The starting design was an antibody Fv directed at the ASZ1 protein of Neognathae birds, and it had no well-defined position on that target. Structures and effects on binding throughout were estimates from structure prediction, not measurements.

Target sequence: MLQADKNEALKKALFRGDASLIEELLNSGISIETSFQFGWTPLMCAASVANFAVVRLLLDRGANACFEIDKYTVLMAACTAQASEENILNTVELLLSRNADPNLTCRY

Starting design: VH: QVQLVESGGGLVQPGGSLRLSCAASGLTFSYPISNWVRQAPGKGLEWVSVIIGSVPLYYADSVKGRFTISRHNSKNTLYLEMNSLRPEDTAVYYCARAEMIMFLAMDVWGQGTTVTVSS VL: DIQLTQSPSSLSASVGDRVTITCQASQDIGYNLNWYQQKPGKAPKLLIYDTSSLYTGVPSRFSASGSGTDFTFTISSLQPEDIATYYCQHLITQKHKESTFGGGTKVEIK

The predicted pose of the binder on its target:
Amino acid sequence: MLQADKNEALKKALFRGDASLIEELLNSGISIETSFQFGWTPLMCAASVANFAVVRLLLDRGANACFEIDKYTVLMAACTAQASEENILNTVELLLSRNADPNLTCRY
Amino acid sequence: QVQLVESGGGLVQPGGSLRLSCAASGLTFSYPISNWVRQAPGKGLEWVSVIIGSVPLYYADSVKGRFTISRHNSKNTLYLEMNSLRPEDTAVYYCARAEMIMFLAMDVWGQGTTVTVSS
Amino acid sequence: DIQLTQSPSSLSASVGDRVTITCQASQDIGYNLNWYQQKPGKAPKLLIYDTSSLYTGVPSRFSASGSGTDFTFTISSLQPEDIATYYCQHLITQKHKESTFGGGTKVEIK
């Protein structure tokens, strides 16, 4: 499988919340800090859908909770997620517990 | 179902200003990526700008410094503030939305509002 | 800046014909290319995203493929309702902070 095909598969798995496939693809050698559209990382993609289990999986594997690009942070992505308030809150609390910067949250 | 309706187009003189609005109905926070795309008469599509949530990200070089994209969460409305307008800005302006999984693949479009910049 | 060159700029074909449109990017864009259909007087519609993924509700006669710089869009059996202009679109990346559209391909029935 070409590297671009693996990156596309990982992107789709992140937004779907397919933890098994995410782990398989990361174990195959895809960087935990690989870059997608807008320069987004896997952690930012998972945060944007407020999937607690996937965010935890990525953080446990060393994903950068303080990542930002063009002043858009992982916390901001979690705050904008289309999810229940409970899922958003749990995901934000998890990110903060792993050193995400609270001063960069919720820029609208 | 998400529906988008643009408004605020009209006739304006070169150097003038205009603010376009795009009202959304439905589950609009499921479409955090919002774009403006324009089409001059008889011409192709030209991407103008993108915003994620309320964070303006990027602009086409042709409009940088003159146009500002914004969004008000409480009003469920996307805006394009256009200043220092030129005749080449004459176009139908579309707002278009995308889900996060599709990034800039714009699956919901408005019907457009016409801006004419002419003496 | 990424430039997208669509070929041809226009074509005429008969109902039932296989129609092929190409889009060439000035630099390698991986799989970051979408296809839209625009009928006269209407807003564009998304047909295909991420190079080859068919959008929900789009007829299966539409397909696309490619990677890097060379992309192809195909209508396997042209129908009268497929009269439209078709556009490819490059997606924003961290390196390329603009999205661009190809110049369009106008498809007509003979």
């Amino acid at each position: 499988m070409l590297q671009a095909d693996k990156n596309e598969a990982l992107k789709k798995a992140l937004f779907r919340g397919d933890a098994s496939l995410i782990e398989e693809l990361l174990n195959s050698g895809i960087s935990i800090e690989t870059s997608f559209q807008f320069g987004w990382t896997p952690l930012m993609c998972a945060a944007s859908v407020a999937n607690f289990a996937v965010v935890r999986l990525l953080l446990d594997r060393g994903a950068n909770a303080c990542f930002e690009i063009d002043k858009y942070t992982v916390l901001m992505a979690a705050c904008t997620a289309q999810a229940s308030e409970e899922n958003i809150l749990n995901t934000v609390e998890l990110l903060l517990s792993r050193n995400a910067d609270p001063n960069l949250t919720c820029r609208y | 179902q998400v529906q988008l309706v643009e408004s605020g187009g009209g006739l304006v003189q070169p150097g003038g200003s205009l603010r376009l609005s795009c009202a959304a109905s439905g589950l609009t926070f499921s479409y955090p990526i919002s774009n403006w795309v324009r089409q001059a008469p008889g011409k192709g599509l030209e991407w103008v700008s993108v915003i994620i949530g309320s964070v303006p990200l990027y602009y086409a070089d042709s409009v940088k410094g003159r146009f500002t994209i914004s969004r008000h969460n409480s009003k469920n409305t996307l805006y394009l503030e256009m200043n220092s307008l030129r005749p080449e800005d004459t176009a139908v302006y579309y707002c278009a939305r995308a889900e996060m999984i599709m990034f800039l693949a714009m699956d919901v479009w408005g019907q457009g509002t016409t801006v004419t910049v002419s003496s | 800046d990424i430039q997208l060159t669509q070929s041809p700029s226009s074509l005429s074909a008969s109902v039932g014909d296989r129609v092929t449109i190409t889009c060439q990017a000035s630099q390698d864009i991986g799989y970051n290319l979408n296809w839209y259909q625009q009928k006269p007087g209407k807003a564009p519609k998304l047909l295909i995203y991420d190079t080859s993924s068919l959008y929900t509700g789009v007829p299966s006669r539409f397909s696309a493929s490619g990677s890097g710089t060379d992309f192809t869009f195909t209508i396997s059996s042209l129908q009268p309702e497929d009269i439209a202009t078709y556009y490819c679109q490059h997606l924003i990346t961290q390196k390329h902070k603009e999205s661009t559209f190809g110049g369009g391909t106008k498809v007509e029935i003979k």

Residues were numbered sequentially along each chain. Each candidate was made from, and compared with, the best design so far, termed the parent.

The first candidate combined light-chain D50N in CDR-L2 with light-chain I92L in CDR-L3, and binding was predicted to go down. One replacement removed a negative charge and the other reshaped a hydrophobic side chain. Neither design could be placed reliably, so contacts offered no explanation. The starting design remained the parent.

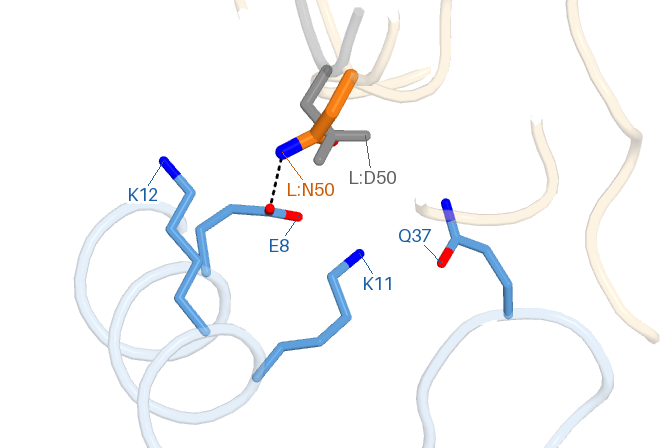
Light-chain D50N beside target E8, K11, K12 and Q37, with the old side chain gray, the new one orange and target residues blue. Each close-up shows one of several predicted models, with close polar atoms joined by dashes; the text goes by what most predictions agree on, which may be fewer bonds.

Heavy-chain I33F in CDR-H1, paired with light-chain I92L, gave a binder predicted to be about equivalent to the parent. Contacts could now be assigned: heavy-chain F33 lay against target F38 and W40, and light-chain L92 against target F38. These aromatic loop residues were natural partners for nonpolar side chains, but the packing brought no evident advantage, and the pair was not kept.

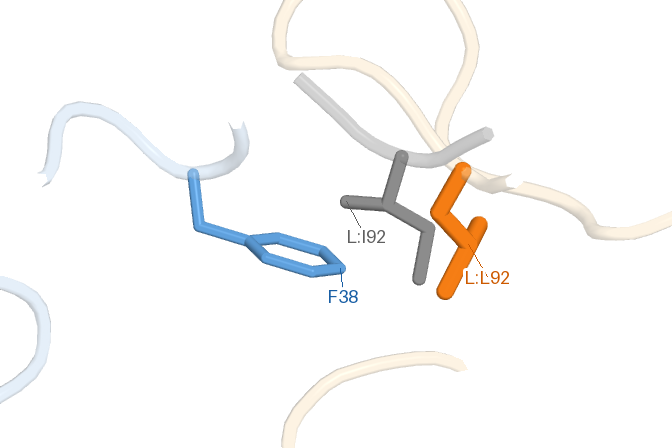
Light-chain I92L with target F38.

The candidate carrying heavy-chain F29Q in CDR-H1 and F103Y in CDR-H3 was expected to bind worse and was dropped. Both replacements made a phenylalanine position more polar. With no dependable pose before or after, the decline could not be traced to any contact.

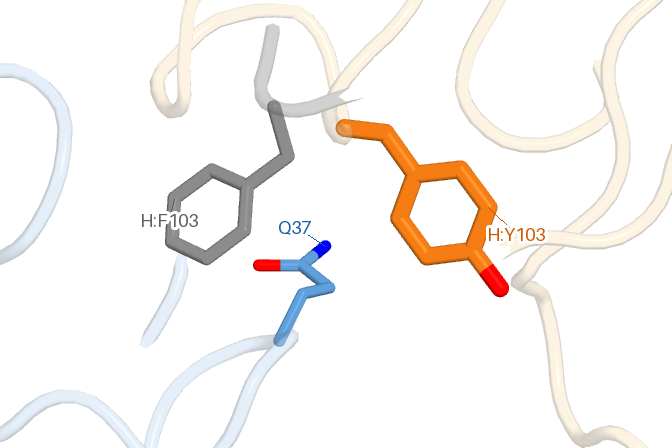
Heavy-chain F103Y near target Q37, with the old binder overlaid on the new pose.

When heavy-chain I101A and F103I were applied together, predicted binding fell. Both trimmed hydrophobic bulk from CDR-H3, but the placement stayed uncertain and gave no structural account of the result. The parent was unchanged.

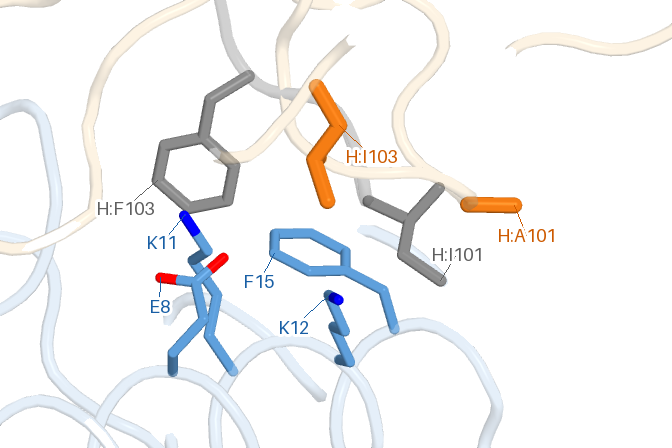
Heavy-chain F103I and I101A near target E8, K11, K12 and F15, with the old binder superposed on the new pose.

Relative to the parent, heavy-chain P32N in CDR-H1 and L104F in CDR-H3 made a better predicted binder. The Fv now took up a defined pose, in which heavy-chain F104 packed against target F38 and heavy-chain N32 grazed target T80 and Q82. Ring-to-ring packing plausibly helped to anchor CDR-H3, although replacing the proline could also have relaxed CDR-H1. Both replacements were carried forward.

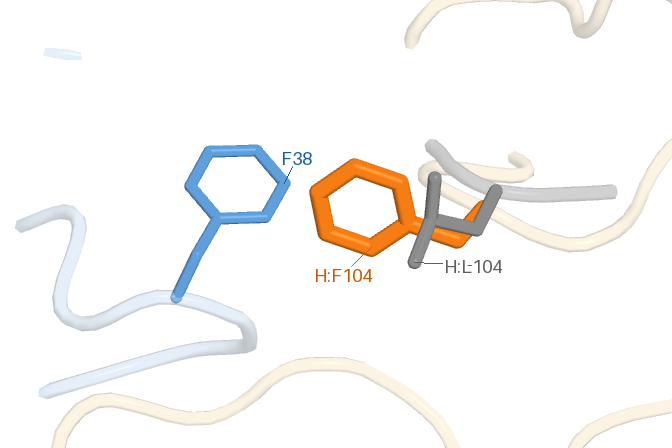
Heavy-chain L104F with target F38.

The candidate with heavy-chain I101R and F103L plus light-chain K97L was computed to bind far worse and was discarded. In the parent, heavy-chain I101 rested on target K12 and F15, and heavy-chain F103 on target K11, F15, Q37 and F38. Light-chain K97, in CDR-L3, formed a salt bridge with target D70. The candidate had no reliable pose. Losing both a broadly packed ring and a charge pair was a plausible cause, but the three replacements could not be separated.

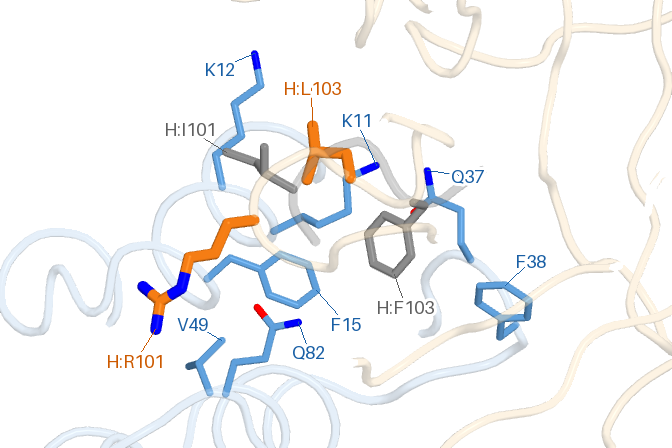
Heavy-chain F103L and I101R with target K11, K12, F15, Q37, F38, V49 and Q82.

With heavy-chain I101L and light-chain Q94L, predicted binding stayed roughly flat. Heavy-chain L101 kept the packing on target K12 and F15 and extended it to target K11, while heavy-chain Y58 gained contact with target F38. In CDR-L3, light-chain L94 still met target I69 but gave up the glutamine's hydrogen bond to target S35 and its packing on target G39. Gains and losses may have cancelled, and the parent was retained.

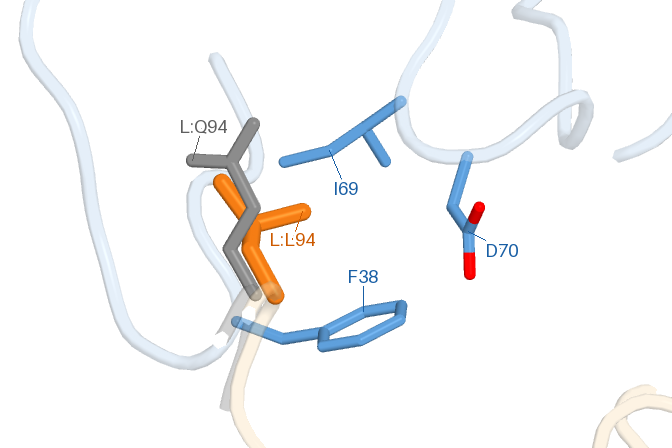
Light-chain Q94L near target F38, I69 and D70, with the old binder laid over the new pose.

Heavy-chain F103R and F104V made the Fv a much poorer predicted binder than the parent. The two phenylalanines had together covered target K11, F15, Q37 and F38, and without them the pose became uncertain. Arginine probably suited the neighborhood of target K11 poorly, and valine offered much less surface to target F38. Neither was kept.

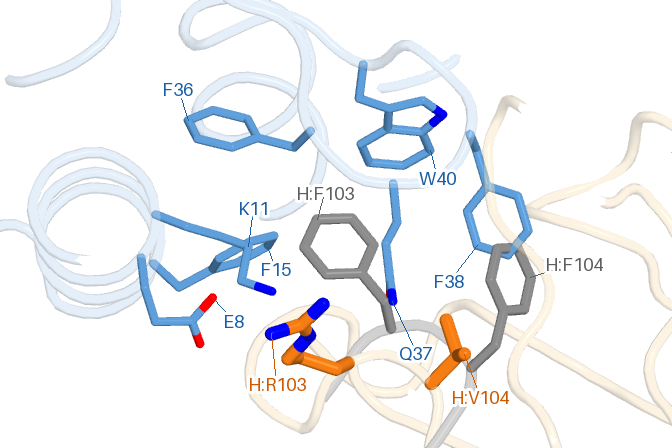
Heavy-chain F103R and F104V among target E8, K11, F15, F36, Q37, F38 and W40.

The heavy-chain F29Y and F103D candidate was predicted to bind worse and was set aside. Heavy-chain F29 had only brushed target Q82, whereas heavy-chain F103 had packed extensively around target K11 and F15. The candidate again lacked a settled pose. Exchanging that ring for a short, charged side chain seemed the likelier cause, though it was not tested alone.

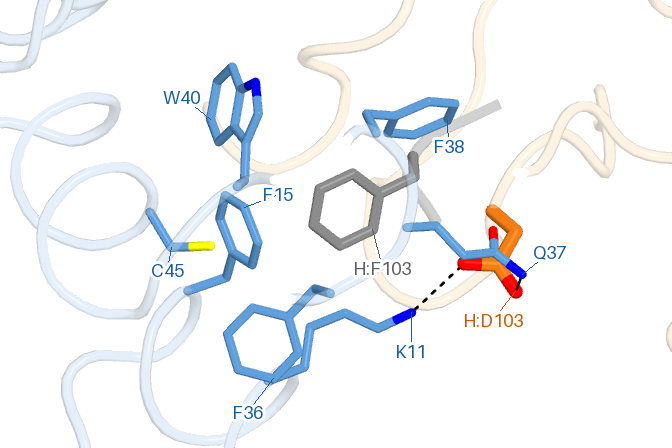
Heavy-chain F103D with target K11, F15, F36, Q37, F38, W40 and C45.

On applying heavy-chain Y31N in CDR-H1 with I52F and G53N in CDR-H2, modelled binding went up. Where the tyrosine had made only slight contact, heavy-chain N31 packed on target Q82 and hydrogen-bonded to it through the backbone. Heavy-chain F52 kept the isoleucine's contacts with target F38 and W40 and also reached target Y72, suggesting that a ring fitted this aromatic cluster well. Heavy-chain N53 lightly touched target T80, where glycine had made no steady contact.

Nearby, heavy-chain V55 shifted from target Y72 to K71, and heavy-chain P56 settled on target D70 and Y72. Light-chain Q94 lost its hydrogen bond to target S35. This candidate became the parent, with all three replacements.

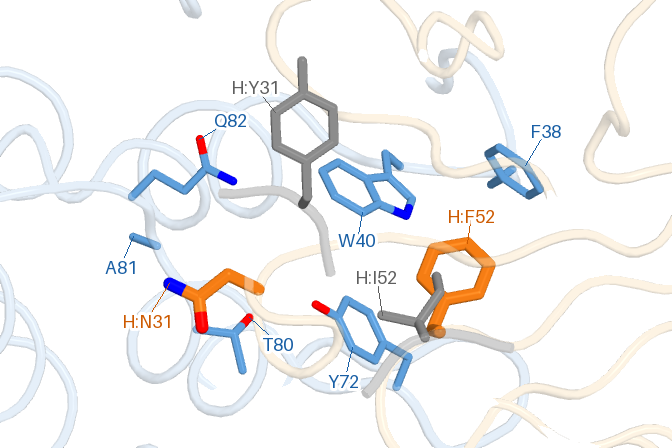
Heavy-chain I52F and Y31N with target F38, W40, Y72, T80, A81 and Q82, the old binder being overlaid on the new pose.

Compared with that parent, light-chain N32E in CDR-L1 and I92S in CDR-L3 gave a better predicted binder. Light-chain E32 preserved the asparagine's hydrogen bond and packing with target Q37 and added a salt bridge to target K11, although it lay near the like-charged target E8. Light-chain S92 gave up the isoleucine's packing and backbone hydrogen bond with target F38. Heavy-chain N31 and light-chain Q94 also lost some packing. The new charge pair may have outweighed these costs, and both replacements were retained.

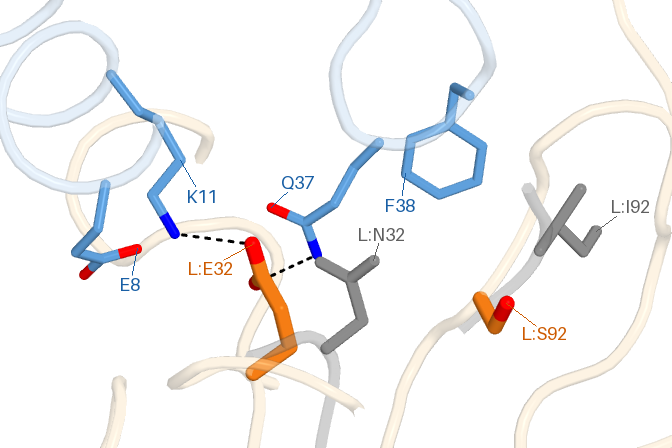
Light-chain N32E and I92S with target E8, K11, Q37 and F38.

The candidate bearing heavy-chain P56L and I101F was expected to bind far worse and was dropped. Heavy-chain L56 kept the proline's contact with target D70 but lost target Y72, which heavy-chain N53 now met. Heavy-chain F101 merely skimmed target Q82, from a position that had no steady contact in this parent. Packing was also lost from heavy-chain V55, Y58 and M100 to target K71, D70 and S48, respectively. Proline may have held CDR-H2 in a useful shape, or the added ring may have disturbed CDR-H3.

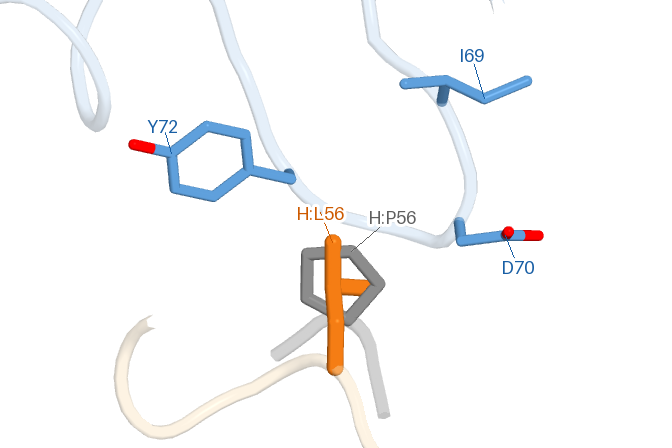
Heavy-chain P56L beside target I69, D70 and Y72.

With heavy-chain V55E and F103D, predicted binding dropped sharply. Heavy-chain E55 packed on target K71 as valine had, without forming a salt bridge. Heavy-chain D103 traded packing on target K11, K12 and F15 for a salt bridge to target K11 and a hydrogen bond to target Q37. Meanwhile, light-chain D50 lost its own salt bridge to target K11, light-chain E32 its hydrogen bond to target Q37, and heavy-chain F104 its contact with target W40. The aspartate thus appeared to compete for partners that were already engaged. The parent was retained.

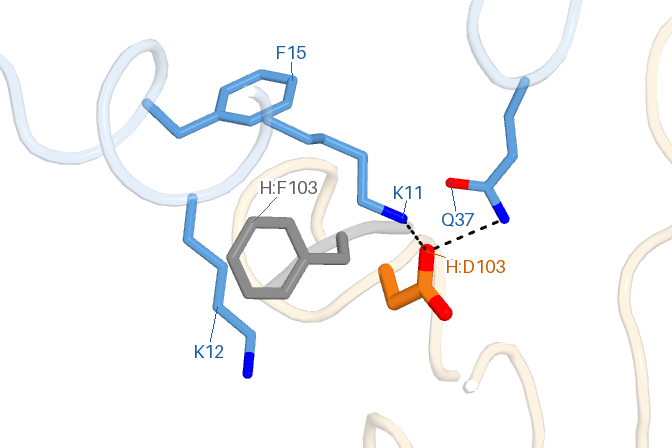
Heavy-chain F103D with target K11, K12, F15 and Q37.

Heavy-chain I101R with light-chain L91T made the Fv a better predicted binder than its parent. Unlike the unengaged isoleucine, heavy-chain R101 packed on target V49 and hydrogen-bonded to the backbone of target Q82, as suited a long side chain with a polar tip. In CDR-L3, light-chain T91 replaced marginal contacts with target Q37 and F38 by a hydrogen bond to target Q37. Light-chain T93 also gained a main-chain hydrogen bond with target F38. Both replacements were carried forward. I101R had appeared earlier in a much poorer candidate, so its effect probably depended on the parent or the accompanying replacements.

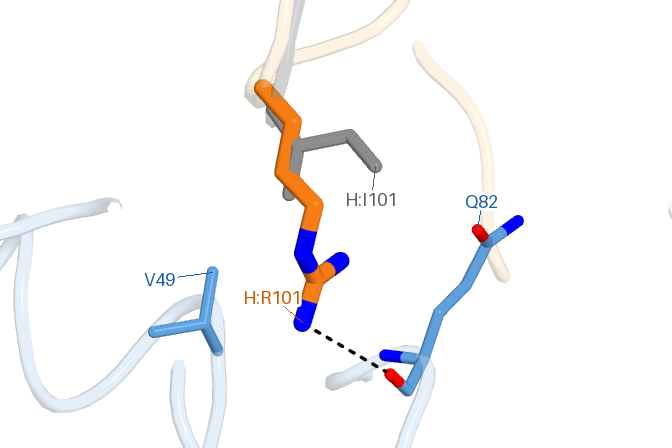
Heavy-chain I101R with target V49 and Q82.

The heavy-chain F52M and light-chain D50E candidate was computed to bind far worse and was discarded. Heavy-chain M52 kept target W40 and touched target Y72 but lost target F38. Heavy-chain P56 and Y58 lost their packing on target D70, and P56 also left target Y72. Light-chain E50 preserved the salt bridge to target K11 and added a hydrogen bond to target Q37, but now packed against the already close, like-charged target E8. New hydrogen bonds from heavy-chain N31 to target S48 and Y72 evidently did not offset the looser CDR-H2 packing, the acidic crowding, or both.

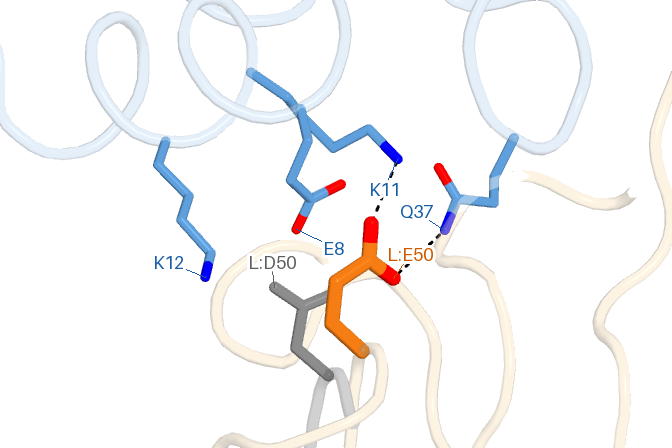
Light-chain D50E with target E8, K11, K12 and Q37.

When heavy-chain V55G and light-chain Q94S were introduced, predicted binding rose. Heavy-chain G55 gave up the valine's packing on target K71 and only grazed target Y72, while light-chain S94 lay against target S35 as glutamine had. Heavy-chain N53 gained a hydrogen bond to the backbone of target T80, and heavy-chain P56 lost contact with target D70. Glycine may have let CDR-H2 adjust toward target T80, but the contacts explained the gain only in part. This candidate became the parent.

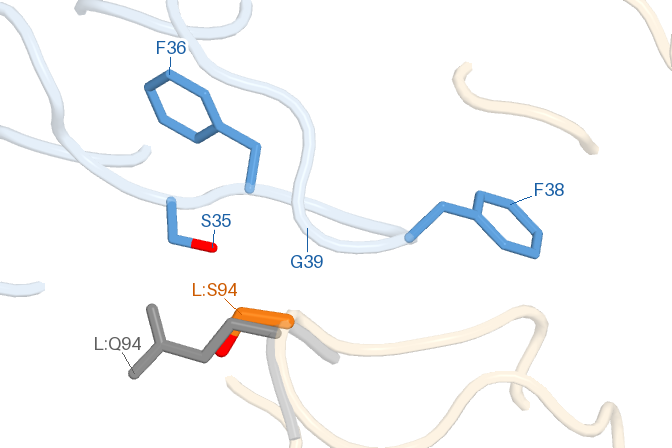
Light-chain Q94S near target S35, F36, F38 and G39.

Relative to the parent, heavy-chain F104L with light-chain Y31G gave a far poorer predicted binder. Heavy-chain F104 had packed on target Q37, F38 and W40. Light-chain Y31, in CDR-L1, had hydrogen-bonded to target D5 and rested on target E8. With both rings removed, the Fv could no longer be placed reliably. Either loss could have been responsible, and neither replacement was kept.

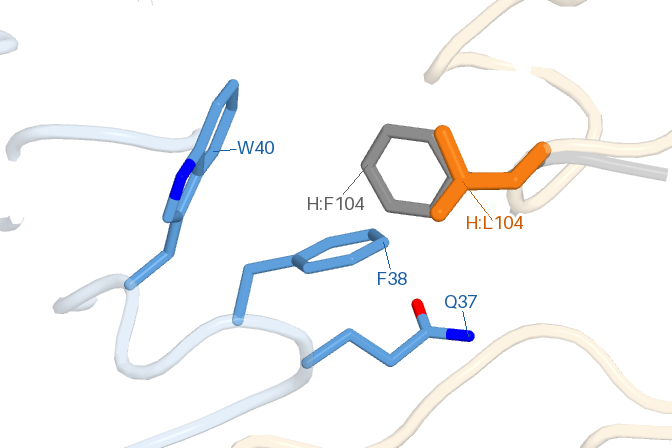
Heavy-chain F104L with target Q37, F38 and W40.

The best design overall was the candidate that introduced heavy-chain V55G and light-chain Q94S. It also inherited heavy-chain Y31N, P32N, I52F, G53N, I101R and L104F, and light-chain N32E, L91T and I92S. It was predicted to bind far better than the starting design, and its interface was modelled with confidence.

Final design: VH: QVQLVESGGGLVQPGGSLRLSCAASGLTFSNNISNWVRQAPGKGLEWVSVIFNSGPLYYADSVKGRFTISRHNSKNTLYLEMNSLRPEDTAVYYCARAEMRMFFAMDVWGQGTTVTVSS VL: DIQLTQSPSSLSASVGDRVTITCQASQDIGYELNWYQQKPGKAPKLLIYDTSSLYTGVPSRFSASGSGTDFTFTISSLQPEDIATYYCQHTSTSKHKESTFGGGTKVEIK

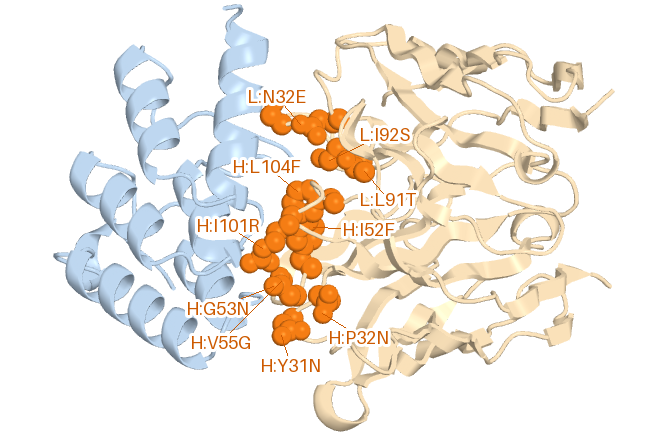
The whole final complex, with the target pale blue, the binder pale orange and side chains that differ from the start as orange spheres.

The predictions favored an aromatic core surrounded by polar contacts, although no replacement was tested alone. Phenylalanines at heavy-chain 52 and 104 covered target F38 and W40, with heavy-chain M100 also against target W40. Heavy-chain F103 lay on target K11, K12 and F15, and every candidate that replaced it, even with tyrosine, was predicted to bind worse.

Around this core, the favored design paired acidic light-chain E32 and D50 with target K11, the aspartate also reaching target K12, and basic light-chain K97 with target D70. Tyrosines at light-chain 31 and heavy-chain 58 hydrogen-bonded to target D5 and D70, respectively, and heavy-chain P56 rested on target Y72. Small polar residues at light-chain 91 to 94 followed the target loop from S35 to F38. Heavy-chain N31, N32, N53, S54 and R101 supplied hydrogen bonds around target T80 and Q82, and glycine was favored at heavy-chain 55.

The predictions argued against trading the core phenylalanines for aliphatic or charged residues, even when a salt bridge resulted. They also counselled against removing heavy-chain P56, light-chain Y31 or light-chain K97, and against lengthening the acid at light-chain 50 beside target E8.